Client: A helical histidine, met by several antibody side chains, stands out at this site on an Hsp20/alpha crystallin family protein from Gammaproteobacteria.

Target: MATRKIDKNDWQHYFDHLSSVMPTFLTEIEVAGLDIGDQVEGEWVPLTGISYDPNDDVLTVEIDNGKVLHNIRNPQEVVVDEDDAGLHSIEVKCGYGHLHILKLKTPLDLPPAK

Starting antibody Fv: VH: EVQLQQSGPELVKPGASVKISCKASGYTFTSHIMNWVKQSHGKSLEWIGDILISIGLTSYNQKFKARATLTVDKSSSTAYMELRSLTSEDSAVYYCVKDGREDGYRHGLDVWGTGTTVTVSS VL: DIVMTQSPASLAVSLGQRATISCRASKSVPPPSEKKWHWYQQKPGQPPKLLIYLASNLQSGVPVRFSGSGSGTDFTLNIHPVEEEDVATYYCQHSFRALATFGSGTKLEIK

Folding the sequences together gives this model.
Amino acid sequence: MATRKIDKNDWQHYFDHLSSVMPTFLTEIEVAGLDIGDQVEGEWVPLTGISYDPNDDVLTVEIDNGKVLHNIRNPQEVVVDEDDAGLHSIEVKCGYGHLHILKLKTPLDLPPAK
Amino acid sequence: EVQLQQSGPELVKPGASVKISCKASGYTFTSHIMNWVKQSHGKSLEWIGDILISIGLTSYNQKFKARATLTVDKSSSTAYMELRSLTSEDSAVYYCVKDGREDGYRHGLDVWGTGTTVTVSS
Amino acid sequence: DIVMTQSPASLAVSLGQRATISCRASKSVPPPSEKKWHWYQQKPGQPPKLLIYLASNLQSGVPVRFSGSGSGTDFTLNIHPVEEEDVATYYCQHSFRALATFGSGTKLEIK
């Protein structure tokens, strides 16, 4: 496995791309972090999208076709963990210094970025 | 001034491939996204896909995914679109289009290339 | 999938009057895509030109007689006052994630 920091200028497009290639039924995540508000922690939930709005500086995780929108405000850093099997996790450091870890239950096969 | 200069018109036979070039100038090519759009016979516009140039990440409209390939040459600030297995339905004008990012957010498709007419004839 | 309906297909307006063009989505989208609507003008023999981005923002160099508005599923381009050079086809466009989808177009004519 290899970790890779995603440049902030690329966040919007990266997450738009990721969200477009997700199989909506088969993508599940476990969300871990102290500042996720009213969201369910420690359970596998269906990830249906991730987006970044640079105007509001908010990264939004869409769960269960929009039934839950999990907002990470003022994200500072995005690091992904991937290998030949695909994307395994996304780590987001928020503006309060907390880490939000989105672990994929099944690796998401993305085209090579190199 | 931002400019996107495309390669000239193509006349090709069914089943062939075409590779269209798009030379960018007037901005930092590698910091942006290049889009490709099809316009058939004065009809509506179809988005083919885009490429995030900094890391080479491509996204495709499912309609074109099996036949289209987007690439870039960073050293010459040139984007390419290859379209394979051409049919008469692919006869169209093809545009490369810059996405706007001047203020850290996308402004829609802000600068359009000169257009490349592709004609597929038997 | 989100289906976009652009109306009318053609529109004839007297010089100096208001032209109103509508684009409607089959359903709303969650933030931030709810505002990723854009308007383009295309004159014969030319590539499209961006007029309005993110629903209501005027692109640099576009006259203030163009304006955009809307929310939810209904988005509108207004041209007031209509001038001779506004004879063109107008397209709306929505971006949902990586996918860009264009409306079918509205031809504006001077009557």

Consultant: That is target H13. Numbering runs sequentially along each chain, and residues without a heavy-chain or light-chain label are the target's. All structures and binding effects here are computed, with no experimental test. Each candidate modifies the template, the best design so far.

Client: What about heavy-chain I33L, S54E and I55R with light-chain R97G? The isoleucines meet H13 and graze R4, respectively; the serine hydrogen-bonds to D10, and the arginine pairs with E62.

Consultant: Predicted binding is sharply reduced, with no reliable placement. Glycine cannot form the salt bridge, and glutamate may repel D10, but neither effect is isolated.

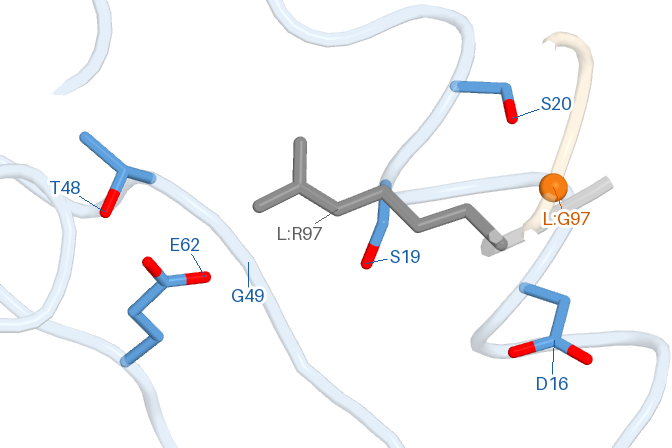
Light-chain R97G overlaid on the template pose near S19, T48 and E62, with the old side chain gray, the new orange and target residues blue. In every panel, a dashed line is a polar contact in that particular model; the discussion ignores those that don't recur across predictions.

Client: And heavy-chain L57R, R101H and R106M with light-chain P30Q? The leucine rests against Y14 and H17, the arginines pair with D10 and D16, and the proline brushes E62.

Consultant: The calculation strongly disfavors them and leaves the pose uncertain. Removing two positive charges from an acidic helix plausibly contributes.

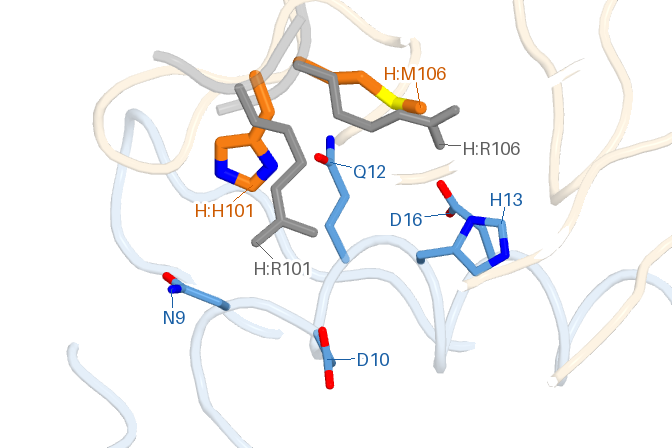
Heavy-chain R101H and R106M overlaid on the template pose near D10 and D16.

Client: Heavy-chain S59Q alone? That serine hydrogen-bonds to H17.

Consultant: Predicted binding falls steeply, and no dependable complex emerges. Glutamine can also hydrogen-bond, so its extra length is the likely problem.

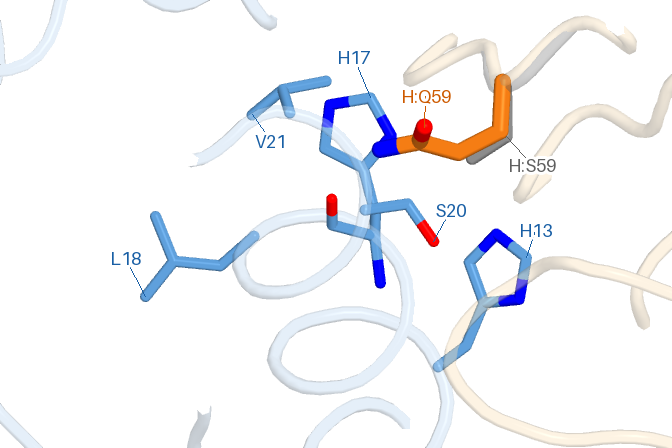
Heavy-chain S59Q overlaid on the template pose near H17.

Client: Light-chain P31Y, P32R, L54N and R97Y? The prolines meet S51, the second also D53; the leucine skims N55, and the arginine pairs with E62.

Consultant: This candidate is disfavored by the calculation, and its placement is doubtful. Lost charge pairing or a loosened CDR-L1 could be responsible.

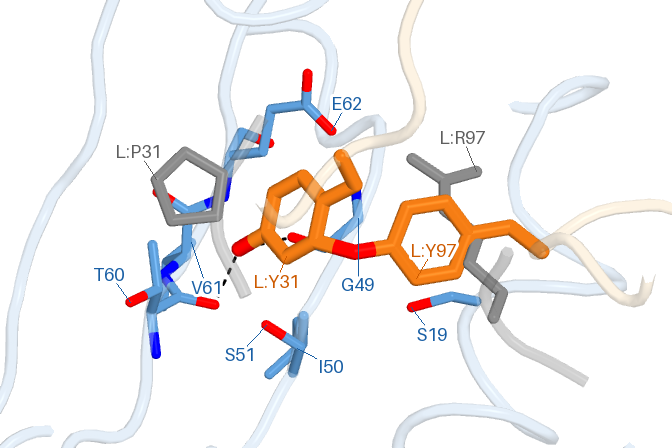
Light-chain R97Y and P31Y near S19, S51 and E62.

Client: Heavy-chain G56D with light-chain K36Y? The glycine grazes A113, and the lysine forms a salt bridge with D16.

Consultant: Predicted binding is improved, making this the template. The tyrosine hydrogen-bonds to Q12, while the aspartate has no lasting contact. Salt bridges to D16 and D10 disappear, so the contacts do not readily explain the gain.

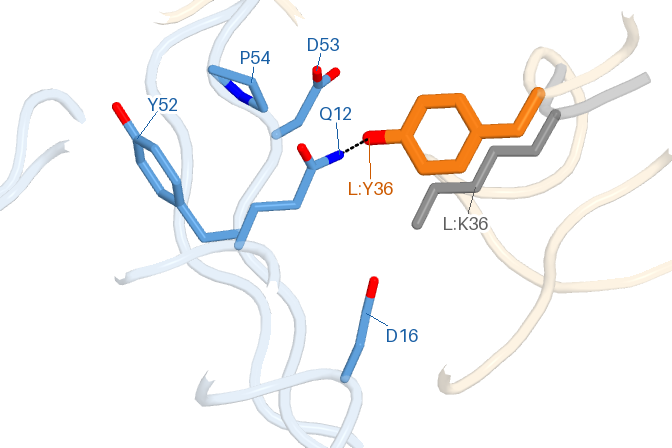
Light-chain K36Y near Q12 and D16.

Client: Heavy-chain S59H, Y105V and R106K with light-chain P30R? The serine bonds to H17; the others lightly touch P54 and N55, Q12 and H13, and E62, respectively.

Consultant: They are heavily disfavored by the calculation, with no trustworthy pose. Enlarging heavy-chain S59 is again suspect, though it shares the blame.

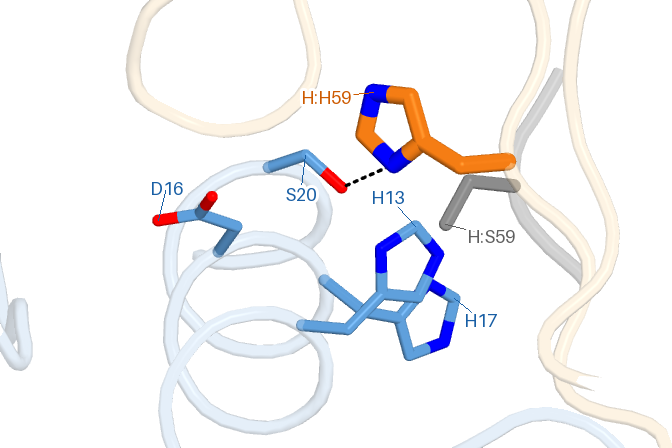
Heavy-chain S59H near H13 and H17.

Client: Light-chain P32L and Q59H? The proline lies against S51 and D53; the glutamine has no regular partner.

Consultant: Predicted binding is essentially unchanged, so the template stays. Leucine only skims S51 and T60, and histidine makes no lasting contact, apparently adding little.

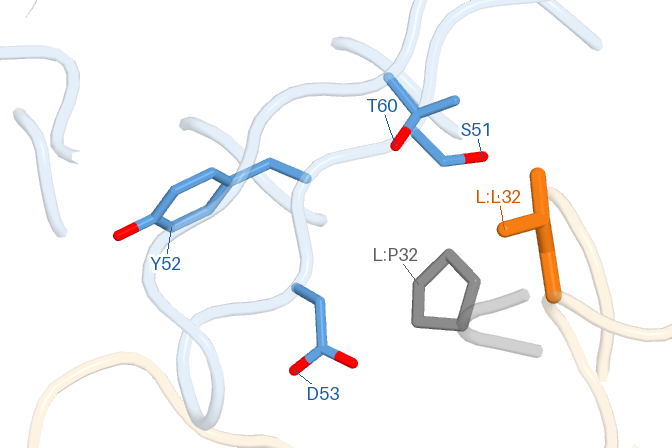
Light-chain P32L near S51, D53 and T60.

Client: Heavy-chain H32E, I55L and R106K with light-chain P32Y? The histidine has no stable contact, the isoleucine grazes R4, D10 and Y14, and the arginine brushes Q12 and H13. The proline meets S51 and D53.

Consultant: The calculation favors this set, and all four carry forward. The lysine hydrogen-bonds to Q12 and H13 and pairs with D16. The tyrosine covers strand residues S51 and T60, its hydroxyl suited to its bond with E62. The leucine meets D10, the glutamate stays unengaged, and heavy-chain R101 regains its D10 salt bridge. Credit probably is shared; the same lysine appeared in a disfavored candidate.

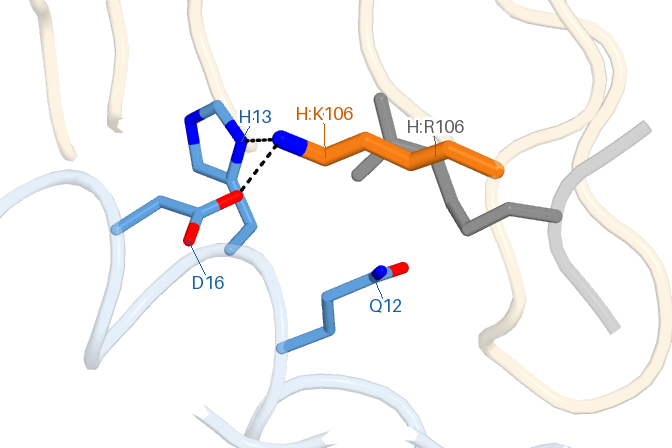
Heavy-chain R106K near Q12, H13 and D16.

Client: Light-chain P30S? The proline only just reaches E62.

Consultant: Predicted binding improves, and this becomes the template. Serine makes no persistent contact, but heavy-chain L55 now meets Y14 and light-chain A98 meets D16. A more flexible loop may let the antibody settle better.

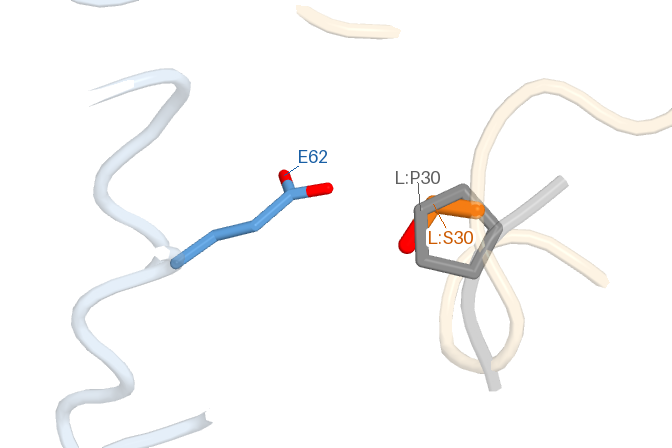
Light-chain P30S near E62.

Client: Heavy-chain S54E and L57R? The serine bonds to D10, and the leucine lies on Y14 and H17.

Consultant: Predicted binding is greatly reduced, and the pose is unresolved. Glutamate would put like charges together, while arginine would bring charge into a ring-lined patch; either could hurt.

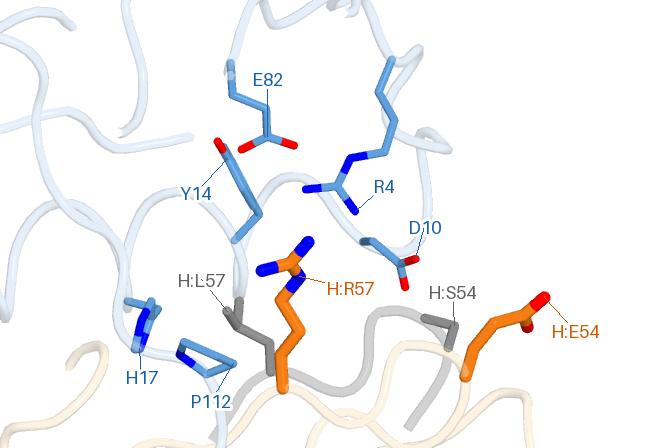
Heavy-chain L57R and S54E overlaid on the template pose near D10, Y14 and H17.

Client: Heavy-chain L52E, L55H and L57I with light-chain K35S? Those leucines together cover D10, H13, Y14 and H17, and the lysine pairs with D53.

Consultant: The calculation strongly disfavors this candidate and cannot place it reliably. It probably disrupts nonpolar packing along the helix, besides removing a charge partner.

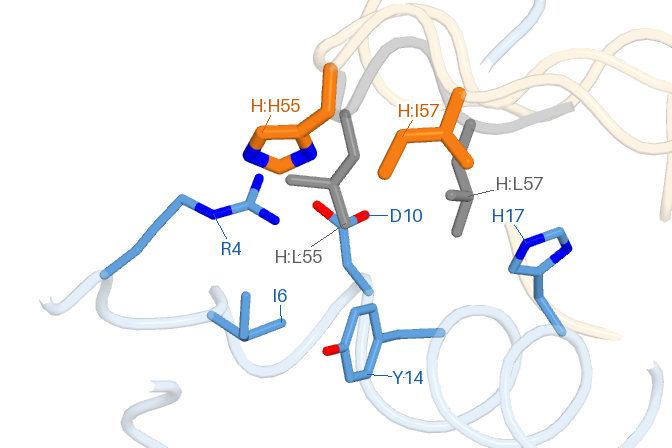
Heavy-chain L55H and L57I overlaid on the template pose near D10, Y14 and H17.

Client: Heavy-chain L52S, L57R, G104Q and K106Q? The leucines span D10 to H17, the glycine grazes N9, Q12 and P54, and the lysine engages Q12, H13 and D16.

Consultant: Again predicted binding drops sharply, without a credible pose. Serine offers less packing surface, and neutral glutamine cannot form a salt bridge with D16; both may matter.

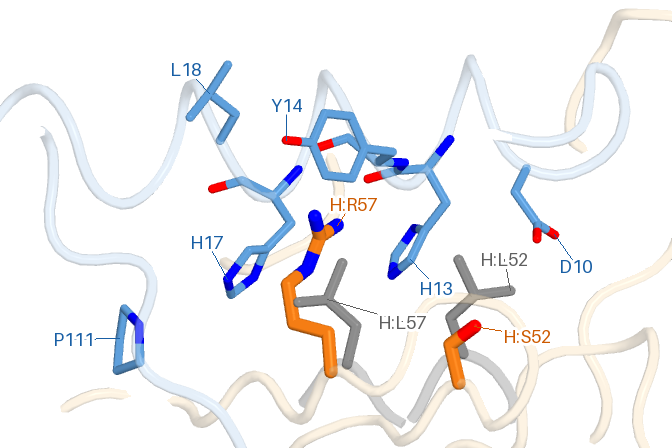
Heavy-chain L57R and L52S overlaid on the template pose near H13, Y14 and H17.

Client: Heavy-chain S54N with light-chain A98H? The serine bonds to D10, and the alanine sits against D16.

Consultant: The pair is strongly disfavored by the calculation. Yet asparagine keeps the bond, and histidine touches H13, D16 and H17. Heavy-chain L55 loses Y14 and light-chain R97 loses the T48 backbone, so the added bulk may displace neighbors.

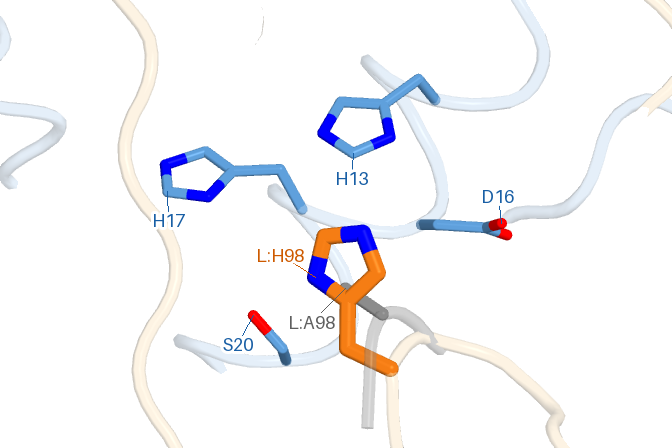
Light-chain A98H near H13, D16 and H17.

Client: Light-chain L99I? That leucine has no consistent target contact.

Consultant: Predicted binding stays about level, and the template stands. Isoleucine reaches S20 and heavy-chain L57 meets P111, but these seem to be peripheral contacts.

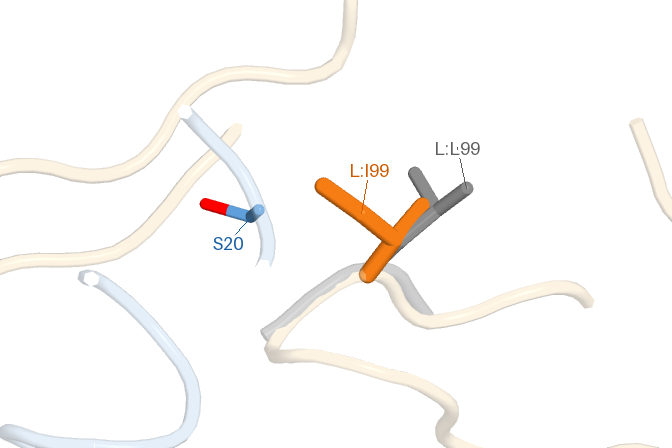
Light-chain L99I near S20.

Client: Heavy-chain D50E and Y105R? The aspartate hydrogen-bonds to H13, and the tyrosine rests on P54 and N55.

Consultant: Predicted binding is reduced. Arginine keeps that packing and bonds to N55, but the longer glutamate only grazes H13. Heavy-chain L52 loses H13, heavy-chain K106 its bond there, and light-chain K35 its D53 salt bridge, likely outweighing the gains.

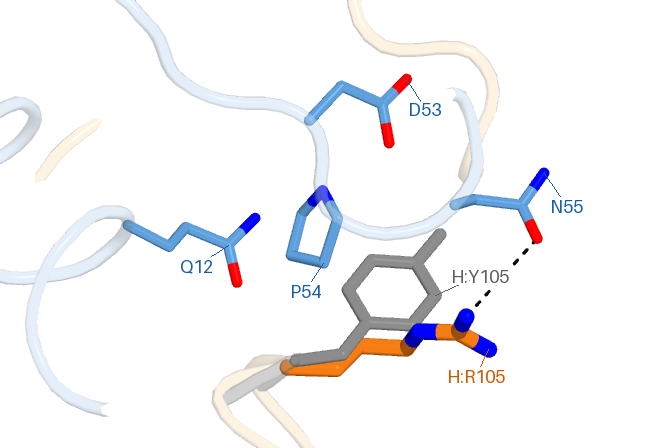
Heavy-chain Y105R near P54 and N55.

Client: Which design is best overall?

Consultant: The template with heavy-chain H32E, I55L, G56D and R106K and light-chain P30S, P32Y and K36Y. Its predicted binding is much improved over the start, with a confidently modeled interface.

Final sequence: VH: EVQLQQSGPELVKPGASVKISCKASGYTFTSEIMNWVKQSHGKSLEWIGDILISLDLTSYNQKFKARATLTVDKSSSTAYMELRSLTSEDSAVYYCVKDGREDGYKHGLDVWGTGTTVTVSS VL: DIVMTQSPASLAVSLGQRATISCRASKSVSPYSEKYWHWYQQKPGQPPKLLIYLASNLQSGVPVRFSGSGSGTDFTLNIHPVEEEDVATYYCQHSFRALATFGSGTKLEIK

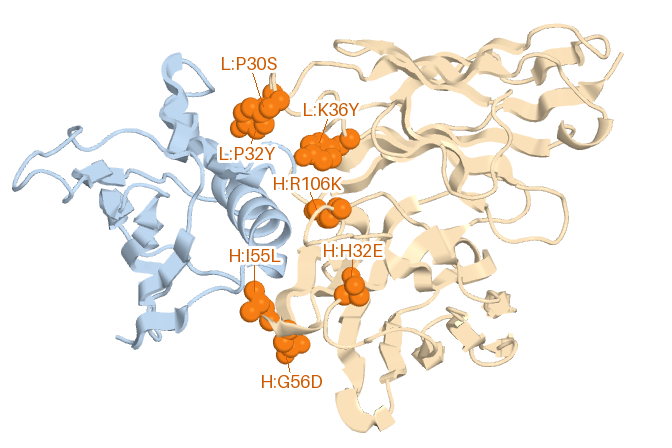
The final complex, with the target pale blue, the antibody pale orange and substituted side chains as orange spheres.

Client: So what does this target want?

Consultant: The predictions favor nonpolar packing along its helix from heavy-chain I33, L52, L55 and L57, with short polar groups at heavy-chain D50, S54 and S59 bonding to H13, D10 and H17. Positive charges meet its acids: heavy-chain R101 and K106 for D10 and D16, light-chain K35 and R97 for D53 and E62. Tyrosines at light-chain 32 and 36 and heavy-chain 105 cover the strands, Q12 and the P54 loop.

They argue against enlarging heavy-chain S59 and, less certainly because substitutions came together, against charging the CDR-H2 leucines, removing those positive charges, or adding bulk at heavy-chain S54 or light-chain A98.